# Editing a minibinder against a single-stranded DNA-binding protein

The target is a single-stranded DNA-binding protein from Nitrospirota, or possibly one domain of it.

Target sequence: MLQVADLVSHPEQYNRQVVVVVGQVADLQTATNRRGKSFYGFLLKDTNGAVKVIGKGKTLVQNGENIVVEGKFSRLRRTGRAIIYNEIQARRILSLDRFSSELIG

Starting binder sequence: NKEIKKIIDEAVEELIKLLAKFVPKKVVNQLKKQFEKFKKSPASKKAYRAILDIAEFFESIIEDKKARKKIREIIEKIEKALQ

Backbone model:
């Protein structure tokens, strides 16, 4: 299990690998495309840095929440003319602040 | 049932001790805080399911084979107590 600093200090080491990273949610954004598919994005941060996290579907996380993210890390990803640095494509998210029973019911 | 709750509380303490060897102390401390809330609250099948989901998550991410087997044993202990 990594901290955010491990990724941002050594991005080549983790490029294109599945990583497990602990941090805090910031700047949560959600979107739905025209076909009704949901997407989310946020910053996973700690005292030493931040990485971007994206995923498909609905997420139950909230800004300020302490979480663990499992997903594929990319040092960079090209999208059209833009380049996105230090991004995790999330596969699973675990909340450290809430029991799942309170969220899932 | 007090007996079921006792079995599960002991299993979770065992899980947390095991995880302390493989995950950051900050993560272990947050899990301890969540478990203490669970101990003080009336347990439900949904709460027990949440504990199992946490254990299964860590089983899947820890690479140590002995640790994974121990986590699986803890999960089975909890599942048996819930039958």
């Amino acid at each position: 299990m990594l901290q955010v600093a491990d990724l941002v200090s050594h991005p080549e080491q983790y490029n294109r690998q599945v990583v497990v990273v602990v941090g805090q949610v910031a700047d949560l954004q959600t979107a739905t495309n025209r076909r009704g598919k949901s997407f989310y994005g946020f910053l996973l941060k700690d005292t030493n840095g931040a990485v971007k996290v994206i995923g498909k579907g609905k997420t139950l996380v909230q800004n300020g929440e302490n979480i663990v993210v499992e997903g594929k890390f990319s040092r960079l990803r090209r999208t059209g003319r833009a380049i996105i640095y230090n991004e995790i494509q999330a596969r699973r998210i675990l909340s450290l602040d809430r029991f799942s029973s309170e969220l899932i019911g | 049932n007090k007996e079921i709750k006792k079995i599960i509380d002991e299993a979770v303490e065992e899980l947390i001790k095991l995880l302390a060897k493989f995950v950051p102390k900050k993560v272990v401390n947050q899990l301890k805080k969540q478990f203490e809330k669970f101990k003080k609250s009336p347990a439900s099948k949904k709460a027990y399911r949440a504990i199992l989901d946490i254990a299964e998550f860590f089983e899947s991410i820890i690479e140590d084979k002995k640790a994974r087997k121990k986590i699986r044993e803890i999960i089975e202990k909890i599942e048996k107590a819930l039958q």

The site combines target strand residues, including V20, V22, V68, R92, L94 and F99, with loop residues such as M1, L96 and D97. The helical, 83-residue binder meets it with helix 2, helix 3 and the loop before helix 2.

All structures and binding effects here are inferred by computation, not observed in experiments. Each mutant is compared with the reference, the best design up to that point.

## 1. Q34L+F58K

Problem: How does Q34L+F58K compare with the reference in affinity?

Solution: It is predicted to fall far short, with no reliable binding pose. In the reference, binder Q34 hydrogen-bonds to the backbone of target D97 and F99, which a leucine side chain cannot do. Binder F58 rests on target M1 and L94, greasy surroundings that probably suit lysine poorly.

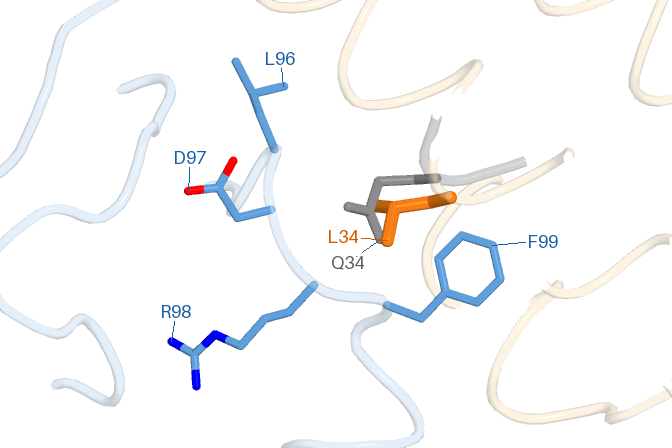
Q34L overlaid on the reference pose near target D97 and F99, with the old side chain gray, the new one orange and target residues blue. These views use one predicted model apiece and draw its polar contacts as dashes; the text follows the consensus of the predictions, so the two can differ.

## 2. P24F+F38L+I61L

Problem: Does P24F+F38L+I61L raise binding?

Solution: It doesn't; predicted binding drops. Phenylalanine at binder position 24 reaches beyond target M1 to L2, Q3 and V22. Binder L38 keeps target F99, and L61 adds target E70 to its V20 contact. The wider contacts do not explain the loss.

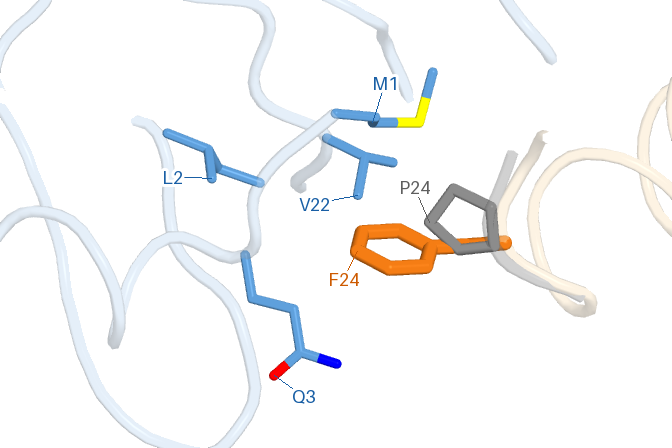
P24F beside target M1, L2, Q3 and V22.

## 3. P24Y+Q30V+F38Y

Problem: Would P24Y+Q30V+F38Y disrupt binding?

Solution: Yes, modelled binding weakens. Binder Y24 gains a hydrogen bond to the target M1 backbone, and Y38 still meets target F99. Valine at binder position 30 keeps target L96 but gives up glutamine's hydrogen bond to D97, one possible cost.

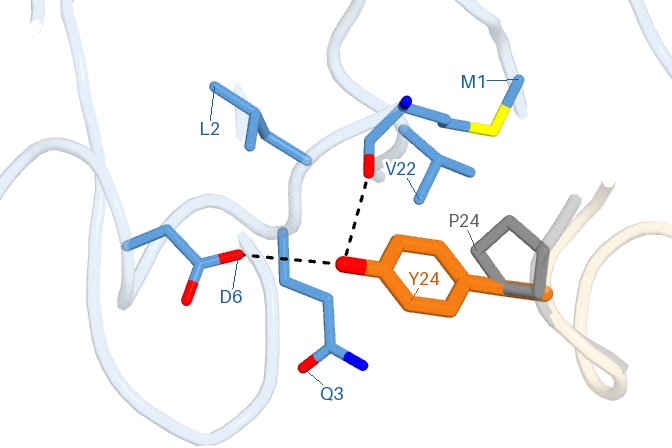
P24Y beside target M1, L2 and Q3.

## 4. L31K+Q34A+A47G

Problem: Would L31K+Q34A+A47G be a gain or a loss?

Solution: A large predicted loss, with no dependable pose. Lysine brings charge where binder L31 lies against target L96, and alanine removes binder Q34's hydrogen-bonding amide. Binder A47 has no lasting target contact, though glycine could loosen its helix.

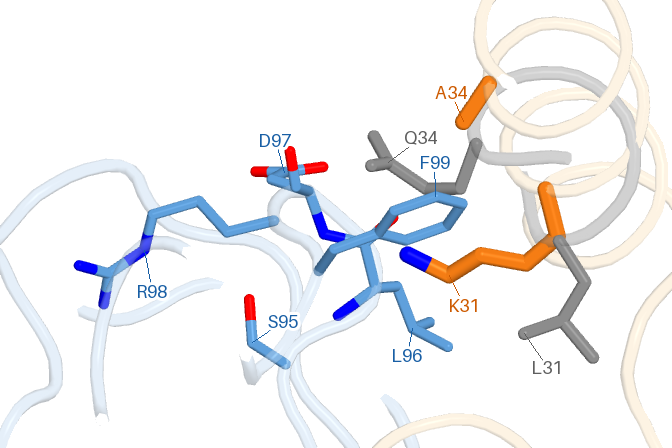
Q34A and L31K overlaid on the reference pose near target L96, D97 and F99.

## 5. F38Y+I61M

Problem: In your view, does F38Y+I61M help or hurt binding?

Solution: Seemingly it hurts, with a large predicted drop and an uncertain pose. The edits add a hydroxyl to the ring facing target F99 and put a flexible chain opposite target V20. Mutant 3 docks with F38Y, so that edit does not always prevent a pose.

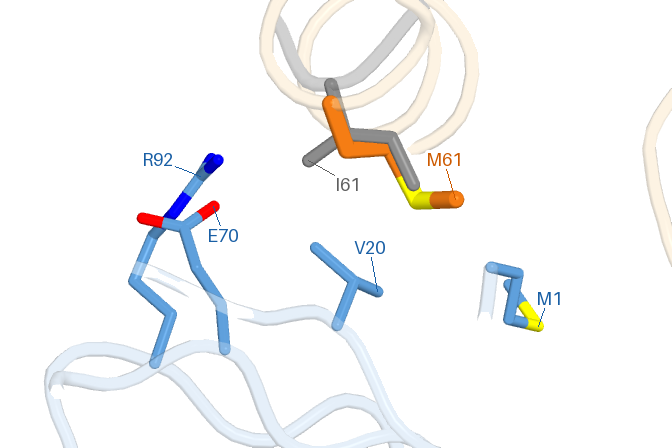
I61M near target V20, E70 and R92.

## 6. Q30E+F57W+F58W

Problem: How does the affinity of Q30E+F57W+F58W compare with the reference?

Solution: It is computed to be far lower, and no convincing pose emerges. Glutamate puts a negative charge beside acidic target D97. The tryptophans may also crowd the surface where binder F57 covers target V68, R92 and L94, and F58 covers M1 and L94.

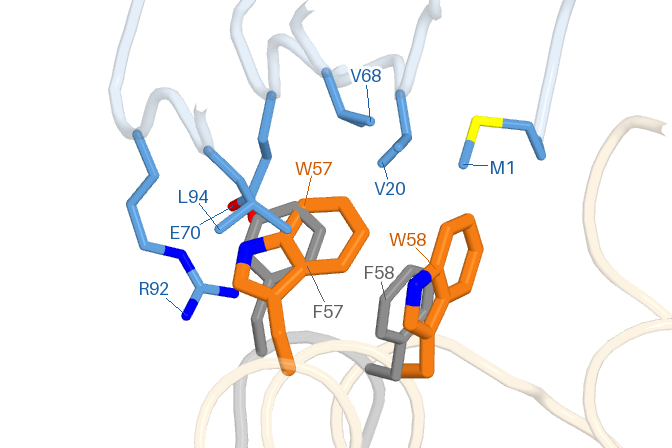
F57W and F58W near target M1, V68, R92 and L94.

## 7. P24L+A50L+S60A

Problem: Does P24L+A50L+S60A raise binding?

Solution: It does in the prediction, and this mutant becomes the reference. Binder position 50 trades target S100 and S101 for F99, whose ring is a natural partner for leucine. Binder L24 keeps target M1, while A60 rests against target R92 in place of serine's hydrogen bond.

The pose shifts too: binder K26, V27 and F57 pick up target V22, V68 and I93 respectively, and Q34 loses its bond to the target D97 backbone. Better nonpolar packing may explain the gain, but no edit is isolated.

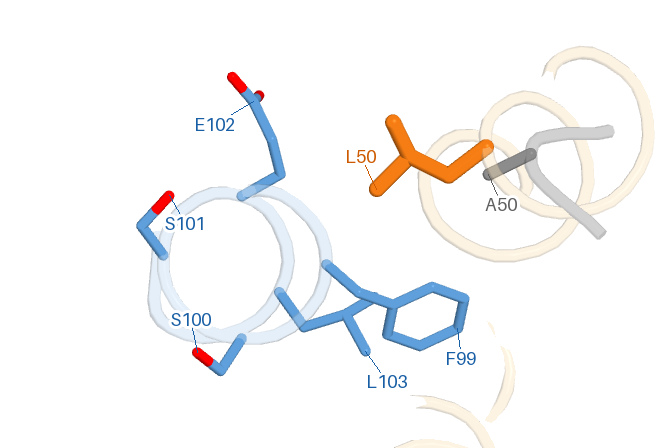
A50L beside target F99, S100 and S101.

## 8. L31I+D53N

Problem: Would L31I+D53N disrupt binding?

Solution: Yes, binding is predicted to weaken. Binder L31 sits against target L96, whereas isoleucine, branched nearer the backbone, only grazes it. Neither residue at binder position 53 holds a target contact here, so poorer packing at 31 is the likelier cause.

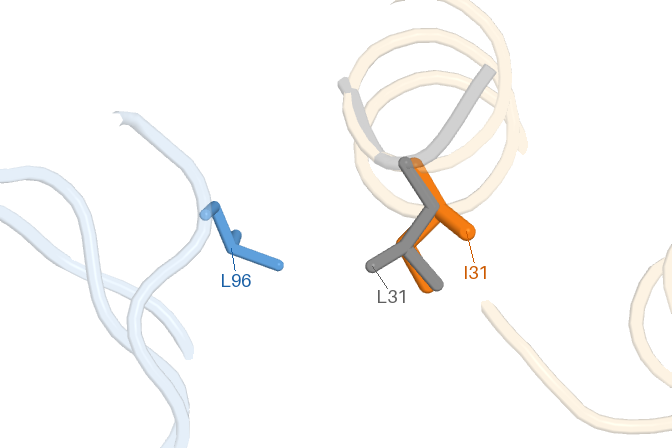
L31I beside target L96.

## 9. Q34F+K46Y

Problem: Is Q34F+K46Y a gain or a loss?

Solution: A large computed loss. In this reference, binder Q34 touches target L96, D97 and F99 and hydrogen-bonds to the F99 and S100 backbone; phenylalanine keeps only the F99 packing. At binder position 46, tyrosine trades a salt bridge with target E102 for contact with L103. Binder Q30's bond to target D97 and F38's contact with F99 also vanish.

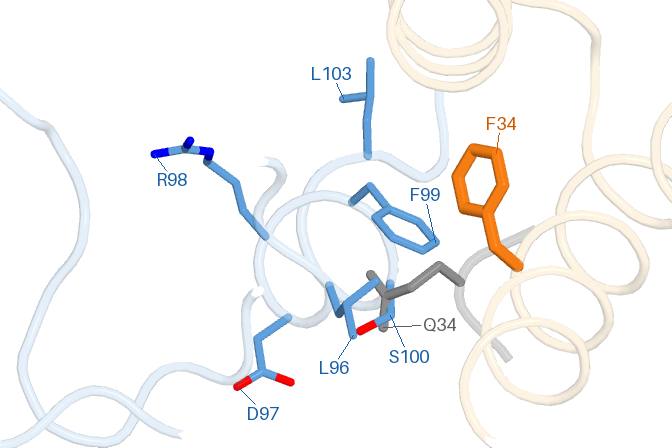
Q34F near target L96, D97, F99 and S100.

## 10. Q34Y+K46R

Problem: Would you say Q34Y+K46R helps or hurts binding?

Solution: It seems to hurt, as predicted affinity falls. Binder Y34 preserves the packing and bonds to target D97, but lacks glutamine's bonds to the F99 and S100 backbone. Binder R46, though still positive, loses target E102. Target F99 gains binder I54 but loses F38, suggesting that the larger side chain at 34 rearranges this patch.

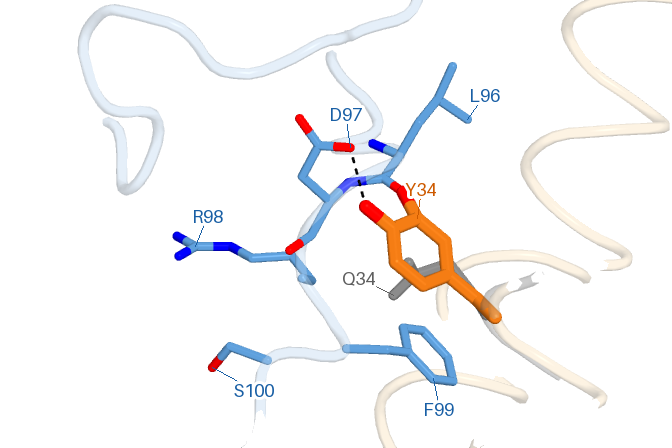
Q34Y near target L96, D97 and F99.

## 11. D53N+I54V

Problem: How does D53N+I54V compare with the reference in affinity?

Solution: It is predicted to outperform the reference and replaces it. Where aspartate has no steady contact, binder N53 hydrogen-bonds to the target F99 backbone; its amide can donate a bond as well as accept one. The smaller V54 keeps target L94 and adds F99. Binder L31 also reaches target F99 and F58 meets M1, while V27 leaves V68.

D53N makes no such bond in mutant 8, so its value may depend on its neighbors.

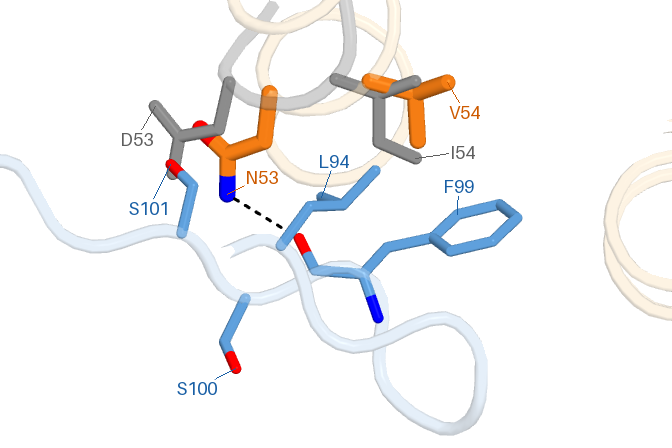
I54V and D53N near target L94, F99 and S100.

## 12. Q30N+V54I+I61V

Problem: Does Q30N+V54I+I61V raise binding?

Solution: No, it sharply lowers modelled binding. Binder N30, perhaps too short, loses the hydrogen bond to target D97. Binder I54 keeps target F99 but loses L94, while V61 retains V20 and E70. Elsewhere, binder K26's bond to target Q3 goes, as do L31's contact with F99 and Q34's with D97.

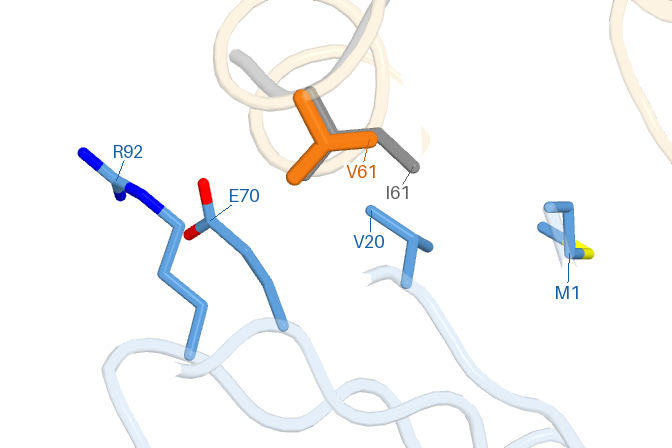
I61V near target V20 and E70.

## 13. L31Y+F38Y+L50N

Problem: Would L31Y+F38Y+L50N disrupt binding?

Solution: Yes, severely, by the prediction. Binder Y31 and N50 gain hydrogen bonds to the backbone of target S95 and F99 respectively. However, binder positions 35 and 38 lose target F99, and N53 loses its bond to it. The new polar contacts apparently cannot make up for the disturbed packing around that ring.

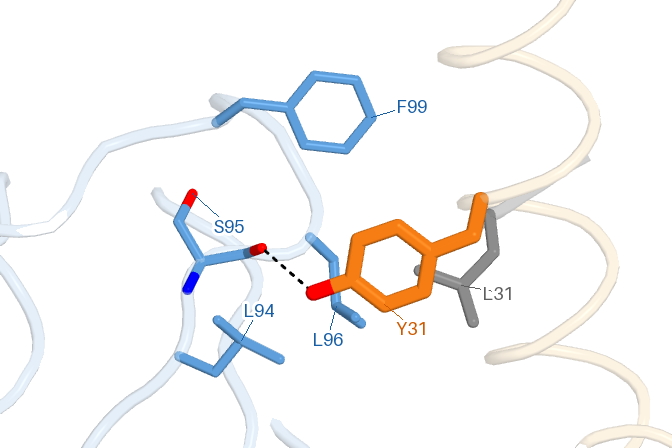
L31Y beside target L94, S95, L96 and F99.

## 14. V23F+F57I+I61L

Problem: Is V23F+F57I+I61L a gain or a loss?

Solution: A large predicted loss, with no trustworthy pose. Binder F57 spans target V68, R92, I93 and L94, a breadth isoleucine probably cannot match. The other edits add bulk beside target M1 and reshape the side chain facing V20 and E70, so the cause may be shared.

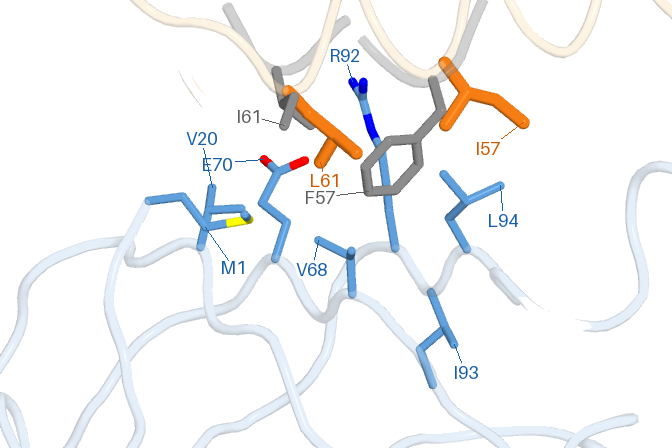
F57I and I61L near target V20, V68, R92 and L94.

## 15. F38M+R49Y+I61V

Problem: In your view, does F38M+R49Y+I61V help or hurt?

Solution: Seemingly it hurts, with far weaker computed binding. Binder M38 loses phenylalanine's contact with target F99, N53 loses its bond there, and Q34 leaves target D97. Binder position 49 stays off the target, and V61 keeps its partners. The lost ring at 38 is a plausible cause, although I61V also appears in the much weaker mutant 12.

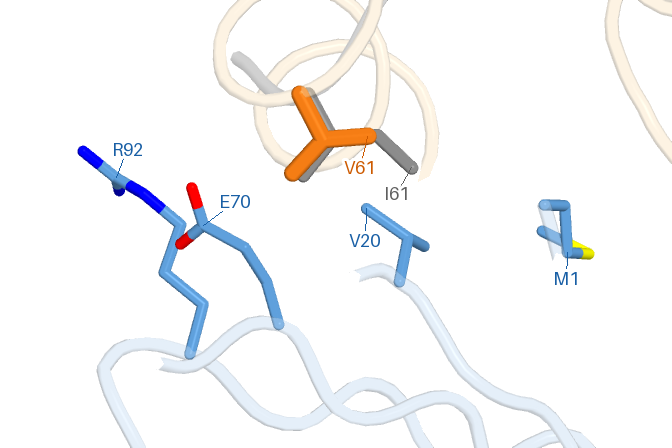
I61V near target V20, E70 and R92.

## 16. V23L+L24F+V54A

Problem: How does the affinity of V23L+L24F+V54A compare with the reference?

Solution: It falls short in the prediction. Binder L23 and A54 keep their partners, while F24 extends to target Q3 and V22. Meanwhile binder K26 loses target Q3 and V27 loses M1, so the ring may simply displace its neighbors.

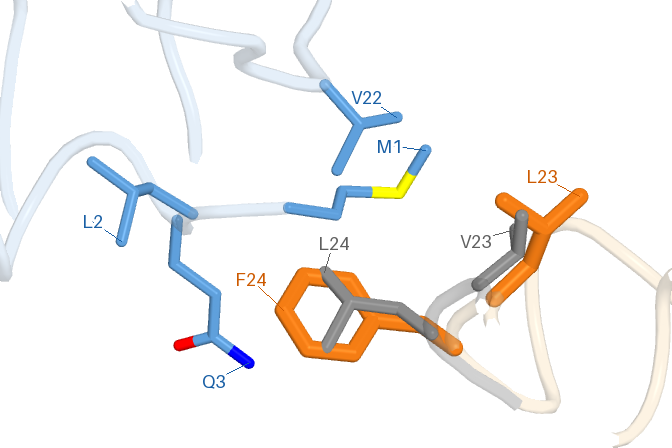
L24F and V23L beside target M1, L2, Q3 and V22.

## 17. F35P+F57Q+A60K

Problem: Does F35P+F57Q+A60K raise binding?

Solution: It doesn't; predicted binding falls steeply and the pose is unresolved. Proline removes a ring touching target F99 and may kink helix 2. Glutamine replaces binder F57's broad nonpolar face, and lysine brings a positive charge beside target R92.

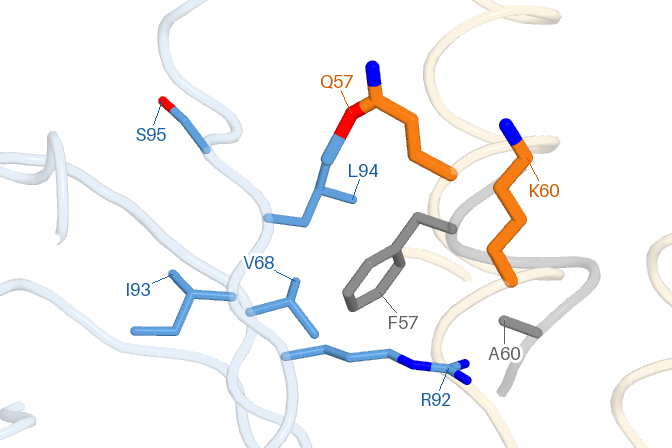
F57Q and A60K near target V68, R92 and L94.

## 18. L31N+Q34F+F38L

Problem: Would L31N+Q34F+F38L disrupt binding?

Solution: Yes, the modelled loss is large, with no credible pose. All three binder positions touch target F99 in the reference, with L31 also on L96 and Q34 on D97. Making one polar, one bulky and one smaller probably spoils their joint fit.

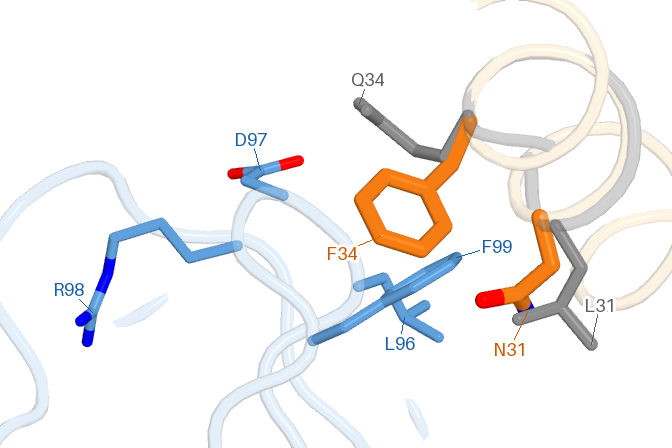
Q34F and L31N overlaid on the reference pose near target L96, D97 and F99.

## 19. V23E+F35V+F57Q

Problem: Would V23E+F35V+F57Q be a gain or a loss?

Solution: A large predicted loss, and the pose cannot be trusted. Glutamate puts charge against the nonpolar side chain of target M1, valine shortens the reach toward F99, and glutamine removes the ring covering V68 and L94. Each could weaken hydrophobic packing.

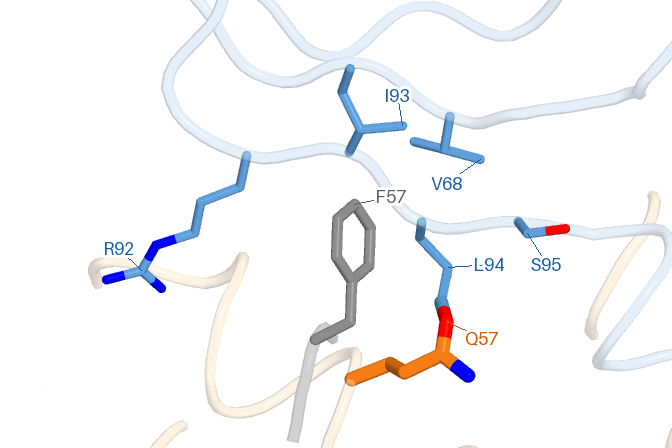
F57Q near target V68, R92, I93 and L94.

## What this target wants

The best design is mutant 11, carrying P24L+A50L+D53N+I54V+S60A. It has a confidently modelled interface and is predicted to bind far better than the start.

Final binder sequence: NKEIKKIIDEAVEELIKLLAKFVLKKVVNQLKKQFEKFKKSPASKKAYRLILNVAEFFEAIIEDKKARKKIREIIEKIEKALQ

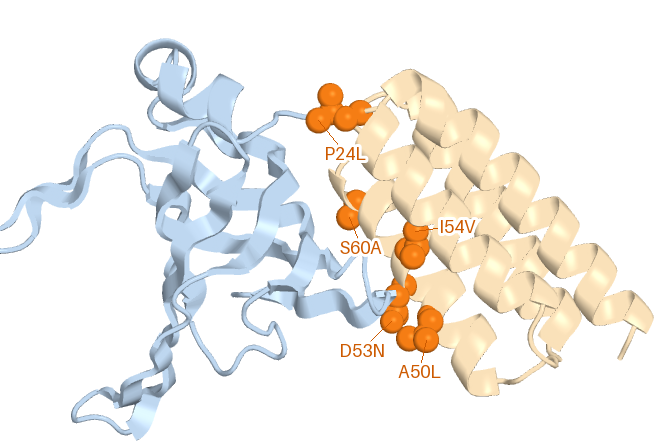
The whole final complex, with the target pale blue, the binder pale orange and side chains that differ from the start as orange spheres.

Because the edits come in groups, the preferences for single positions are inferences. The predictions favor surrounding target F99 with nonpolar binder side chains: L31, F35, F38, L50 and V54. They also favor amides at the edge of this patch, with Q30 bonding to target D97, N53 bonding to the F99 backbone, and Q34 fitting against both residues.

On the target's strands, the predictions favor binder F57 across V68, R92, I93 and L94, supported by F58 on L94 and M1, a small A60 against R92, and I61 on V20 and E70. Near target M1, aliphatic V23, L24 and V27 are preferred, with K26 bonding to target Q3.

The predictions argue against aromatic rings at binder position 24, charges facing nonpolar patches, and replacing L31, Q34, F38, F57 or I61. Every mutant altering F57 lacks a reliable pose. Extra contacts are not enough when they come at the expense of the fit around target F99.